# Fitting a minibinder's sheet to cytochrome C

The site on cytochrome C poses a problem of mixed chemistry. Its helices set leucine, alanine and phenylalanine among charged side chains, so a binder must cover nonpolar surface while leaving those charges either solvated or paired. Here a 92-residue minibinder meets the site with a four-stranded sheet.

Target sequence: MVKFTNVLLSAYVAFGCFAPPLLADATMGADIFKKEMRTVCGFSGNVMAKKHTQNEWQHFYEAGTLKAEMLLLCPDAKPLTDASLKHLYDFLYHFASDSGNTALCY

Starting binder: SREAERAAARVVELLEREEDPGAKLIARLQKRVRAAKIGGAIYINIELREALSERDGERAARALARLLKREMPEAKKVVVVASGKNVGIILQ

Predicted complex (target, then binder):
């Protein structure tokens, strides 16, 4: 009973019925990735986001290993600022492998 | 997670013995160590009591990466990033 309730709540959030605020939160990170990382990494921000689940991206961010993980995935990336990192986190989390979202055109 | 905790303990032990000023800086500012294994790689965070400047962070990260590559050759890949109050380490 509780498991199904929690899954349904997560599915509603991931489904994005009220997505404009969540998508707006991710837009700046998408722009940063496109402008600063896409060419040097050789893949889109969507490809990076799909490398991990939402929980894994959140763990990296909260545990202070997100910069290291992004450098592992893209060795040629320039150093990220803390401000850019927050926006990139919002983007990667929103489009993570289990999010149900796809970052077209990014 | 037991593997990640052992790796973190080893990293702390190496830091405490290292003479390189960059590694000593991390050891002296160390506040908390957290570790997890995710996707076959070990992720370690060393939280610092105070933030490092960009220059000190770069020097400390290079010193720590050299130390870990030397002392933990079983890790095929070592990534170290020091930014603010965080030192992020990936061992693969």
């Amino acid at each position: 009973m509780v498991k199904f309730t929690n899954v349904l709540l997560s599915a509603y959030v991931a489904f994005g019925c009220f997505a404009p605020p969540l998508l707006a939160d991710a837009t700046m990170g998408a722009d940063i990735f496109k402008k600063e990382m896409r060419t040097v990494c050789g893949f889109s921000g969507n490809v990076m986001a799909k490398k991990h689940t939402q929980n894994e991206w959140q763990h990296f961010y909260e545990a202070g290993t997100l910069k290291a993980e992004m450098l592992l995935l893209c060795p040629d990336a320039k150093p990220l600022t803390d401000a850019s990192l927050k926006h990139l986190y919002d983007f990667l989390y929103h489009f993570a492998s289990d999010s149900g979202n796809t970052a077209l055109c990014y | 997670s037991r593997e990640a905790e052992r790796a973190a303990a080893r990293v702390v032990e190496l830091l405490e013995r290292e003479e390189d000023p960059g590694a000593k800086l991390i050891a002296r500012l160390q506040k908390r160590v957290r570790a997890a294994k995710i996707g076959g790689a070990i992720y370690i965070n060393i939280e610092l009591r105070e933030a490092l400047s960009e220059r000190d962070g770069e020097r400390a990260a290079r010193a720590l990466a050299r130390l870990l590559k030397r002392e933990m050759p079983e890790a095929k890949k070592v990534v170290v990033v020091a930014s603010g109050k965080n030192v992020g380490i990936i061992l693969q």

No affinity measurements underlie what follows; structures and outcomes alike are predictions. Each variant mutates the baseline, meaning the best binder so far.

## The middle of the sheet

Binder Y43 lies against target F60, T65 and E69, hydrogen-bonding to E69. Binder K77 grazes target L72, and I90 covers target A68, E69 and L72. Is predicted binding enhanced by combining Y43M, K77V and I90F?

Result: No, greatly diminished. No reliable binding pose emerges, and the three mutations cannot be judged separately.

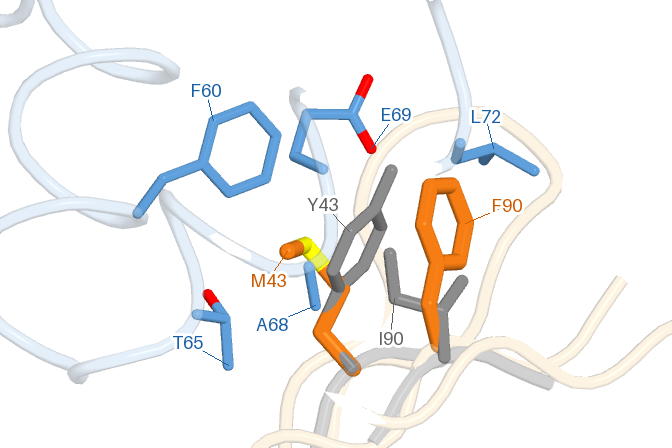
Y43M and I90F overlaid on the baseline pose, with old side chains gray, new ones orange, and target F60, T65, A68, E69 and L72 blue. Dashes in these pictures mark polar contacts in a single prediction; the text goes by what most predictions agree on, which may be fewer bonds.

Binder V79, on strand 3, rests against target A68, L71 and L72. Is the V79A variant predicted to be a poorer binder than the baseline?

Result: Yes, far poorer, with no dependable pose. In this setting, alanine may be too short to reach the nonpolar patch.

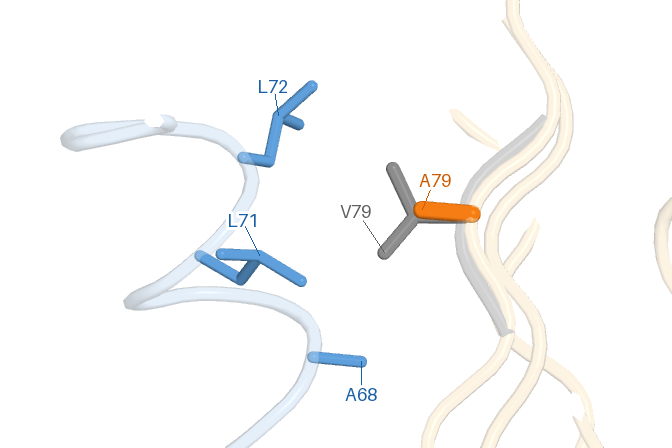
V79A overlaid on the baseline pose, beside target A68, L71 and L72.

Binder A41, on strand 2, has no consistent target contact. Does A41K give better affinity than the baseline has?

Result: Yes, far better predicted affinity. The lysine forms a salt bridge with target E69 and leans on L72, while binder V81 picks up target L71. A charged tip on a hydrocarbon stem probably suits this pairing of acid and leucine. A41K joins the baseline.

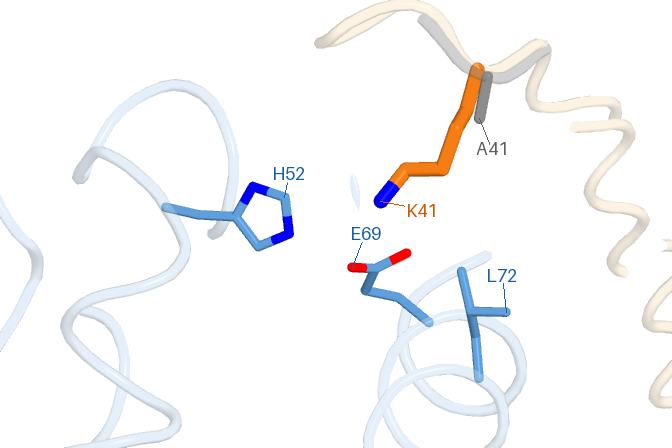
A41K with target H52, E69 and L72.

With K41 in place, binder V79 still meets target A68, L71 and L72. Does V79A reduce the binder's hold in this background?

Result: Yes, the predicted hold is sharply reduced, and the pose is again uncertain. The added salt bridge apparently cannot make up for the shorter side chain.

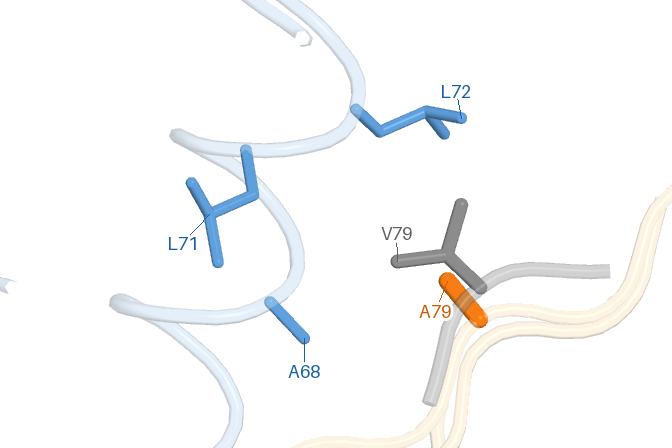
V79A with target A68, L71 and L72.

## Strands 1 and 2

Binder I38, on strand 1, nestles against target E56, H59 and F60. Would I38R be a gain or a loss for binding?

Result: A large predicted loss, without a credible pose. Arginine could in principle pair with target E56, but it probably fits the neighboring rings less well than compact isoleucine.

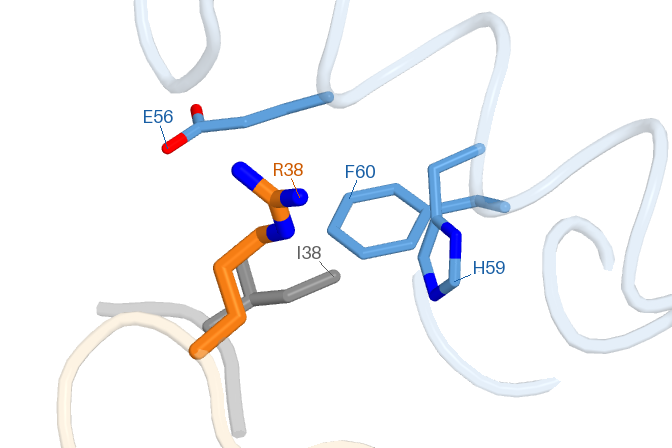
I38R with target E56, H59 and F60.

Binder R34 touches target A63, K41 engages target E69 and L72, and Y43 meets target F60, T65 and E69. Is binding enhanced by R34K, K41L and Y43L together?

Result: No, predicted binding is greatly diminished, and the binder cannot be placed reliably. Removing both polar partners of target E69 is a plausible cause, though no mutation is isolated.

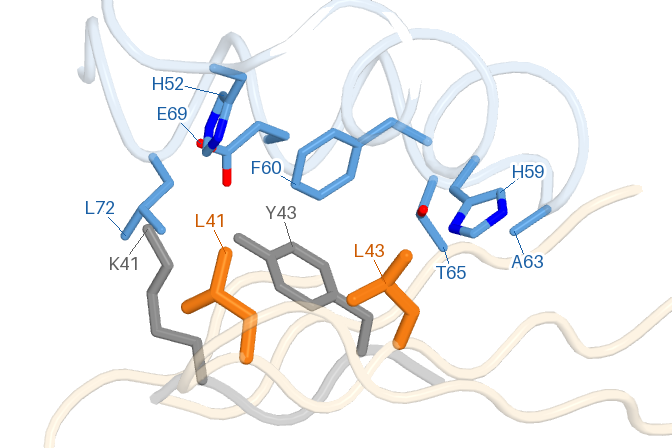
Y43L and K41L with target residues including F60, T65, E69 and L72.

Threonine branches like binder I38, which contacts target E56, H59 and F60. Is the I38T variant a poorer binder than the baseline?

Result: Yes, a far poorer one in the prediction, with no settled pose. Branching alone seems insufficient when the side chain is smaller and more polar.

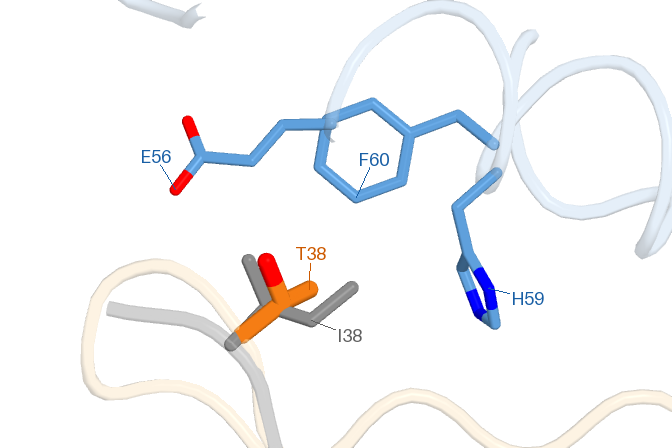
I38T overlaid on the baseline pose, beside target E56, H59 and F60.

## Strand 4

Binder G88 only brushes target G64, T65 and A68. Does G88S give better affinity than the baseline has?

Result: No, much poorer computed affinity. Serine hydrogen-bonds to the backbone of target G64 and touches T65. Binder R34 also bonds to the target's E62 backbone, and binder N45 reaches target G64. However, binder V79 loses target A68, L71 and L72. The added side chain may tip the sheet away from that patch, at a cost the new bonds do not repay.

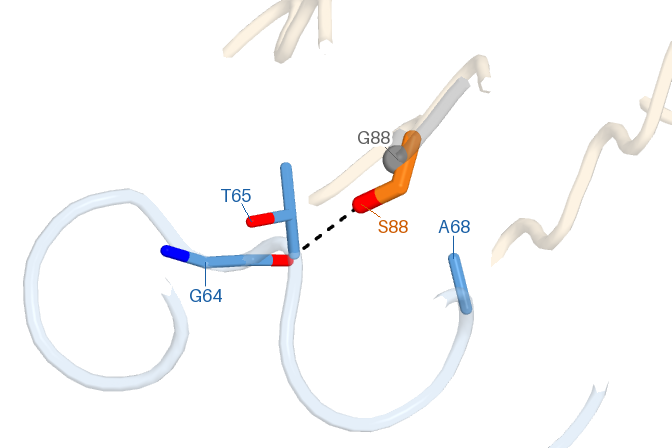
G88S with target G64, T65 and A68.

Binder I90 spans target A68, E69 and L72. Does I90V reduce how well the binder holds on?

Result: No, the predicted hold becomes firmer. Valine retains only target A68, so the contacts do not explain the gain; perhaps less bulk lets the sheet sit more comfortably. I90V joins A41K in the baseline.

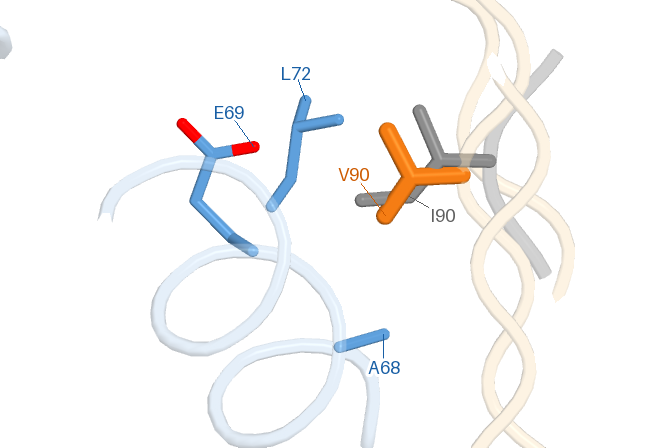
I90V with target A68, E69 and L72.

## Around the target's H59 and A63

Binder I38 continues to lie against target E56, H59 and F60. Would I38N be a gain or a loss?

Result: A large loss in predicted binding. Asparagine touches and hydrogen-bonds to target E56 but gives up H59 and F60. Along with the arginine and threonine variants, this suggests that nonpolar contact with the rings matters most here.

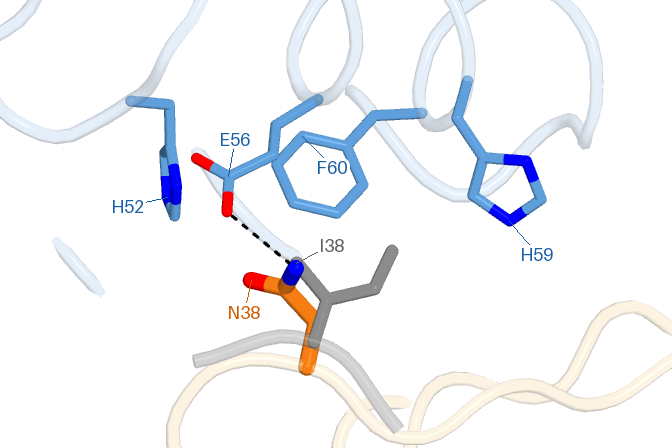
I38N with target H52, E56, H59 and F60.

Binder N45 touches target A63 and hydrogen-bonds to its backbone, while binder A36 and Q92 skim target H59 and L72, respectively. Is binding enhanced by A36I, N45E and Q92R?

Result: No, it is predicted to be greatly diminished. Binder I36 finds no steady contact, R92 still only skims target L72, and I38 loses target H59. Binder E45 stays against target A63 without the hydrogen bond. Glutamate cannot donate to a backbone carbonyl, which may be part of the cost.

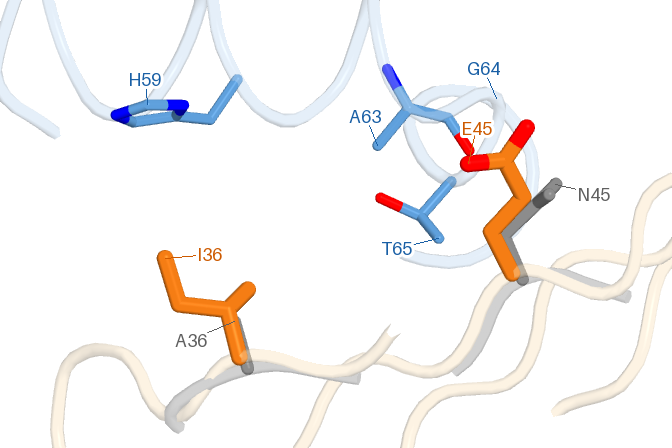
N45E and A36I with target H59, A63, G64 and T65.

## Strand 3 and its neighbors

Binder V79, V81 and V90 all touch target A68. V79 also meets target L71 and L72, and V81 meets target K67 and L71. Is the variant with V79W, V81Q and V90H a poorer binder?

Result: Yes, far poorer as modelled, with no trustworthy pose. Extra bulk, extra polarity or both could spoil the fit.

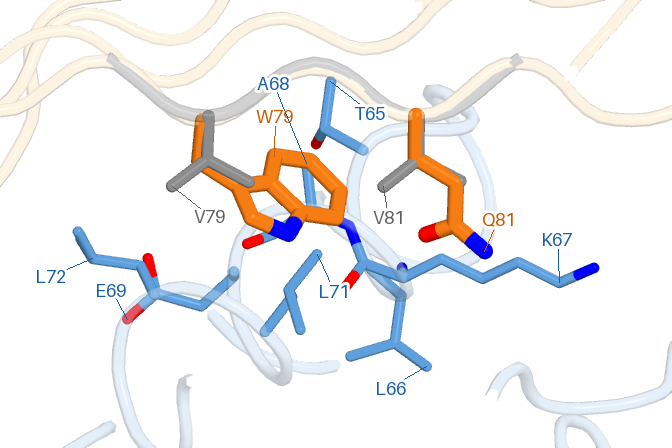
V81Q and V79W overlaid on the baseline pose, near target K67, A68, L71 and L72.

Binder S83 rests against target K67 and hydrogen-bonds to it. Does S83D give better affinity than the baseline has?

Result: No, much poorer predicted affinity. Aspartate keeps the contact and forms a salt bridge with target K67, but it also sits close to target D82. Repulsion between the acids probably outweighs the attraction.

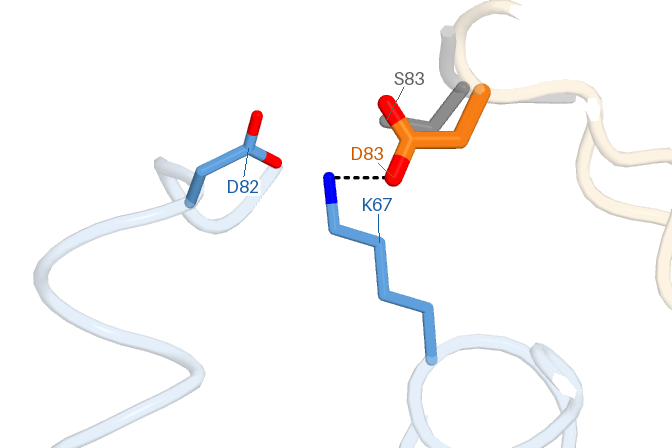
S83D with target K67 and D82.

Binder Y43 covers target F60 and T65 and hydrogen-bonds to E69. Binder N45 and S83 bond to the target's A63 backbone and K67, respectively. Do Y43L, N45T and S83E reduce the binder's hold?

Result: Yes, the predicted hold is reduced. Leucine keeps target F60 and T65 but loses E69, threonine preserves the backbone bond, and glutamate pairs with target K67 close to D82. Binder K41 and V90 gain packing against target E69, and binder N86 bonds to the target's G64 backbone. Acid repulsion may again contribute, though the mutations are not separated.

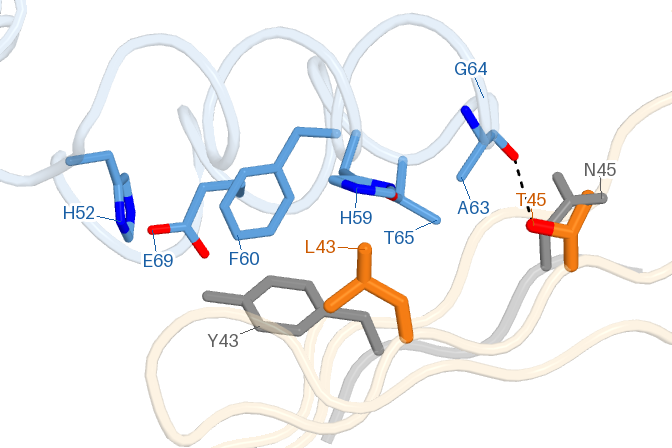
Y43L and N45T with target residues including F60, A63, T65 and E69.

Binder V90 sits against target A68. Would V90E be a gain or a loss?

Result: A large predicted loss, leaving the pose unresolved. Glutamate probably places a charge against nonpolar surface, uncomfortably near target E69.

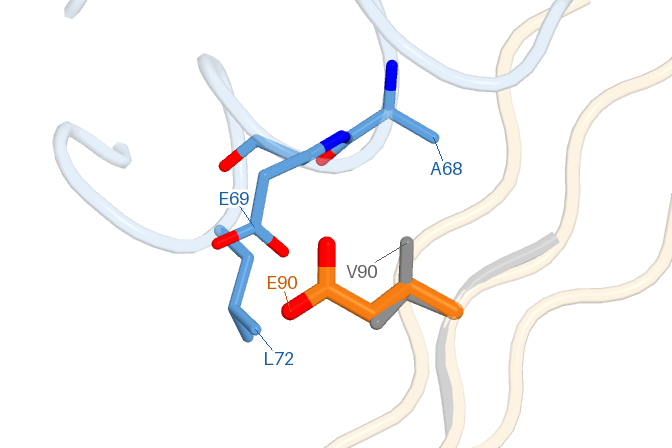
V90E overlaid on the baseline pose, beside target A68, E69 and L72.

Binder A23, in helix 2, makes no lasting target contact. Y43 meets target F60, T65 and E69, and V79 meets target A68, L71 and L72. Is binding enhanced by A23L, Y43A and V79A together?

Result: Yes, predicted binding is enhanced, and all three enter the baseline. Binder L23 still has no steady contact, A43 keeps target F60 and T65, and A79 keeps all of valine's partners. Binder K41 and V90 gain packing against target E69, as does Q92 against target L72.

V79A alone is predicted to be very costly in the backgrounds carrying Y43 and I90. Shrinking the neighboring side chains as well may let the whole sheet settle closer, although no single mutation, including A23L, can be credited or ruled out.

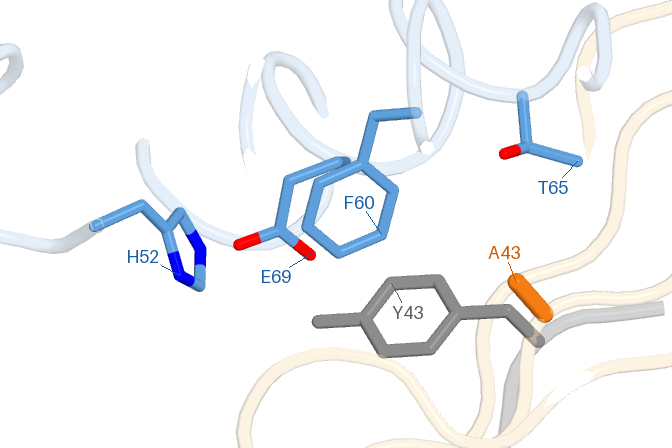
Y43A with target H52, F60, T65 and E69.

## The whole interface

The best design carries A23L, A41K, Y43A, V79A and I90V. It has a confidently modelled interface and is predicted to bind far better than the start.

Final binder: SREAERAAARVVELLEREEDPGLKLIARLQKRVRAAKIGGKIAINIELREALSERDGERAARALARLLKREMPEAKKVAVVASGKNVGIVLQ

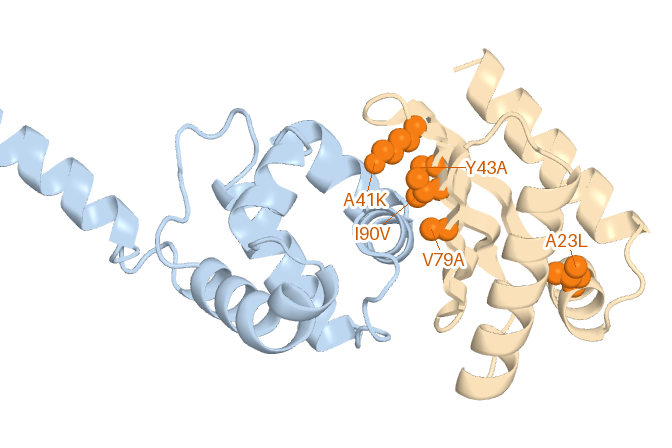
The final complex, with the target pale blue, the binder pale orange, and side chains that differ from the start as orange spheres.

The predictions favor a low, largely nonpolar sheet face with well-placed polar partners. On the binder, that means isoleucine at 38 against target H59 and F60, and lysine at 41 to pair with target E69 and cover L72. Small nonpolar side chains at binder positions 79, 81 and 90 suit the target's A68, L71 and L72 patch. Neutral hydrogen-bonding groups appear to suit binder position 45, beside the target's A63 backbone, and position 83, beside target K67.

The predictions disfavor polar replacements at binder position 38, acids at 83 or 90, serine in place of G88, and a bulkier, more polar set of residues over the leucine patch. Side-chain size is best judged across the sheet as a whole: alanine at 79 is favored only in the design that also has alanine at 43, valine at 90 and leucine at 23.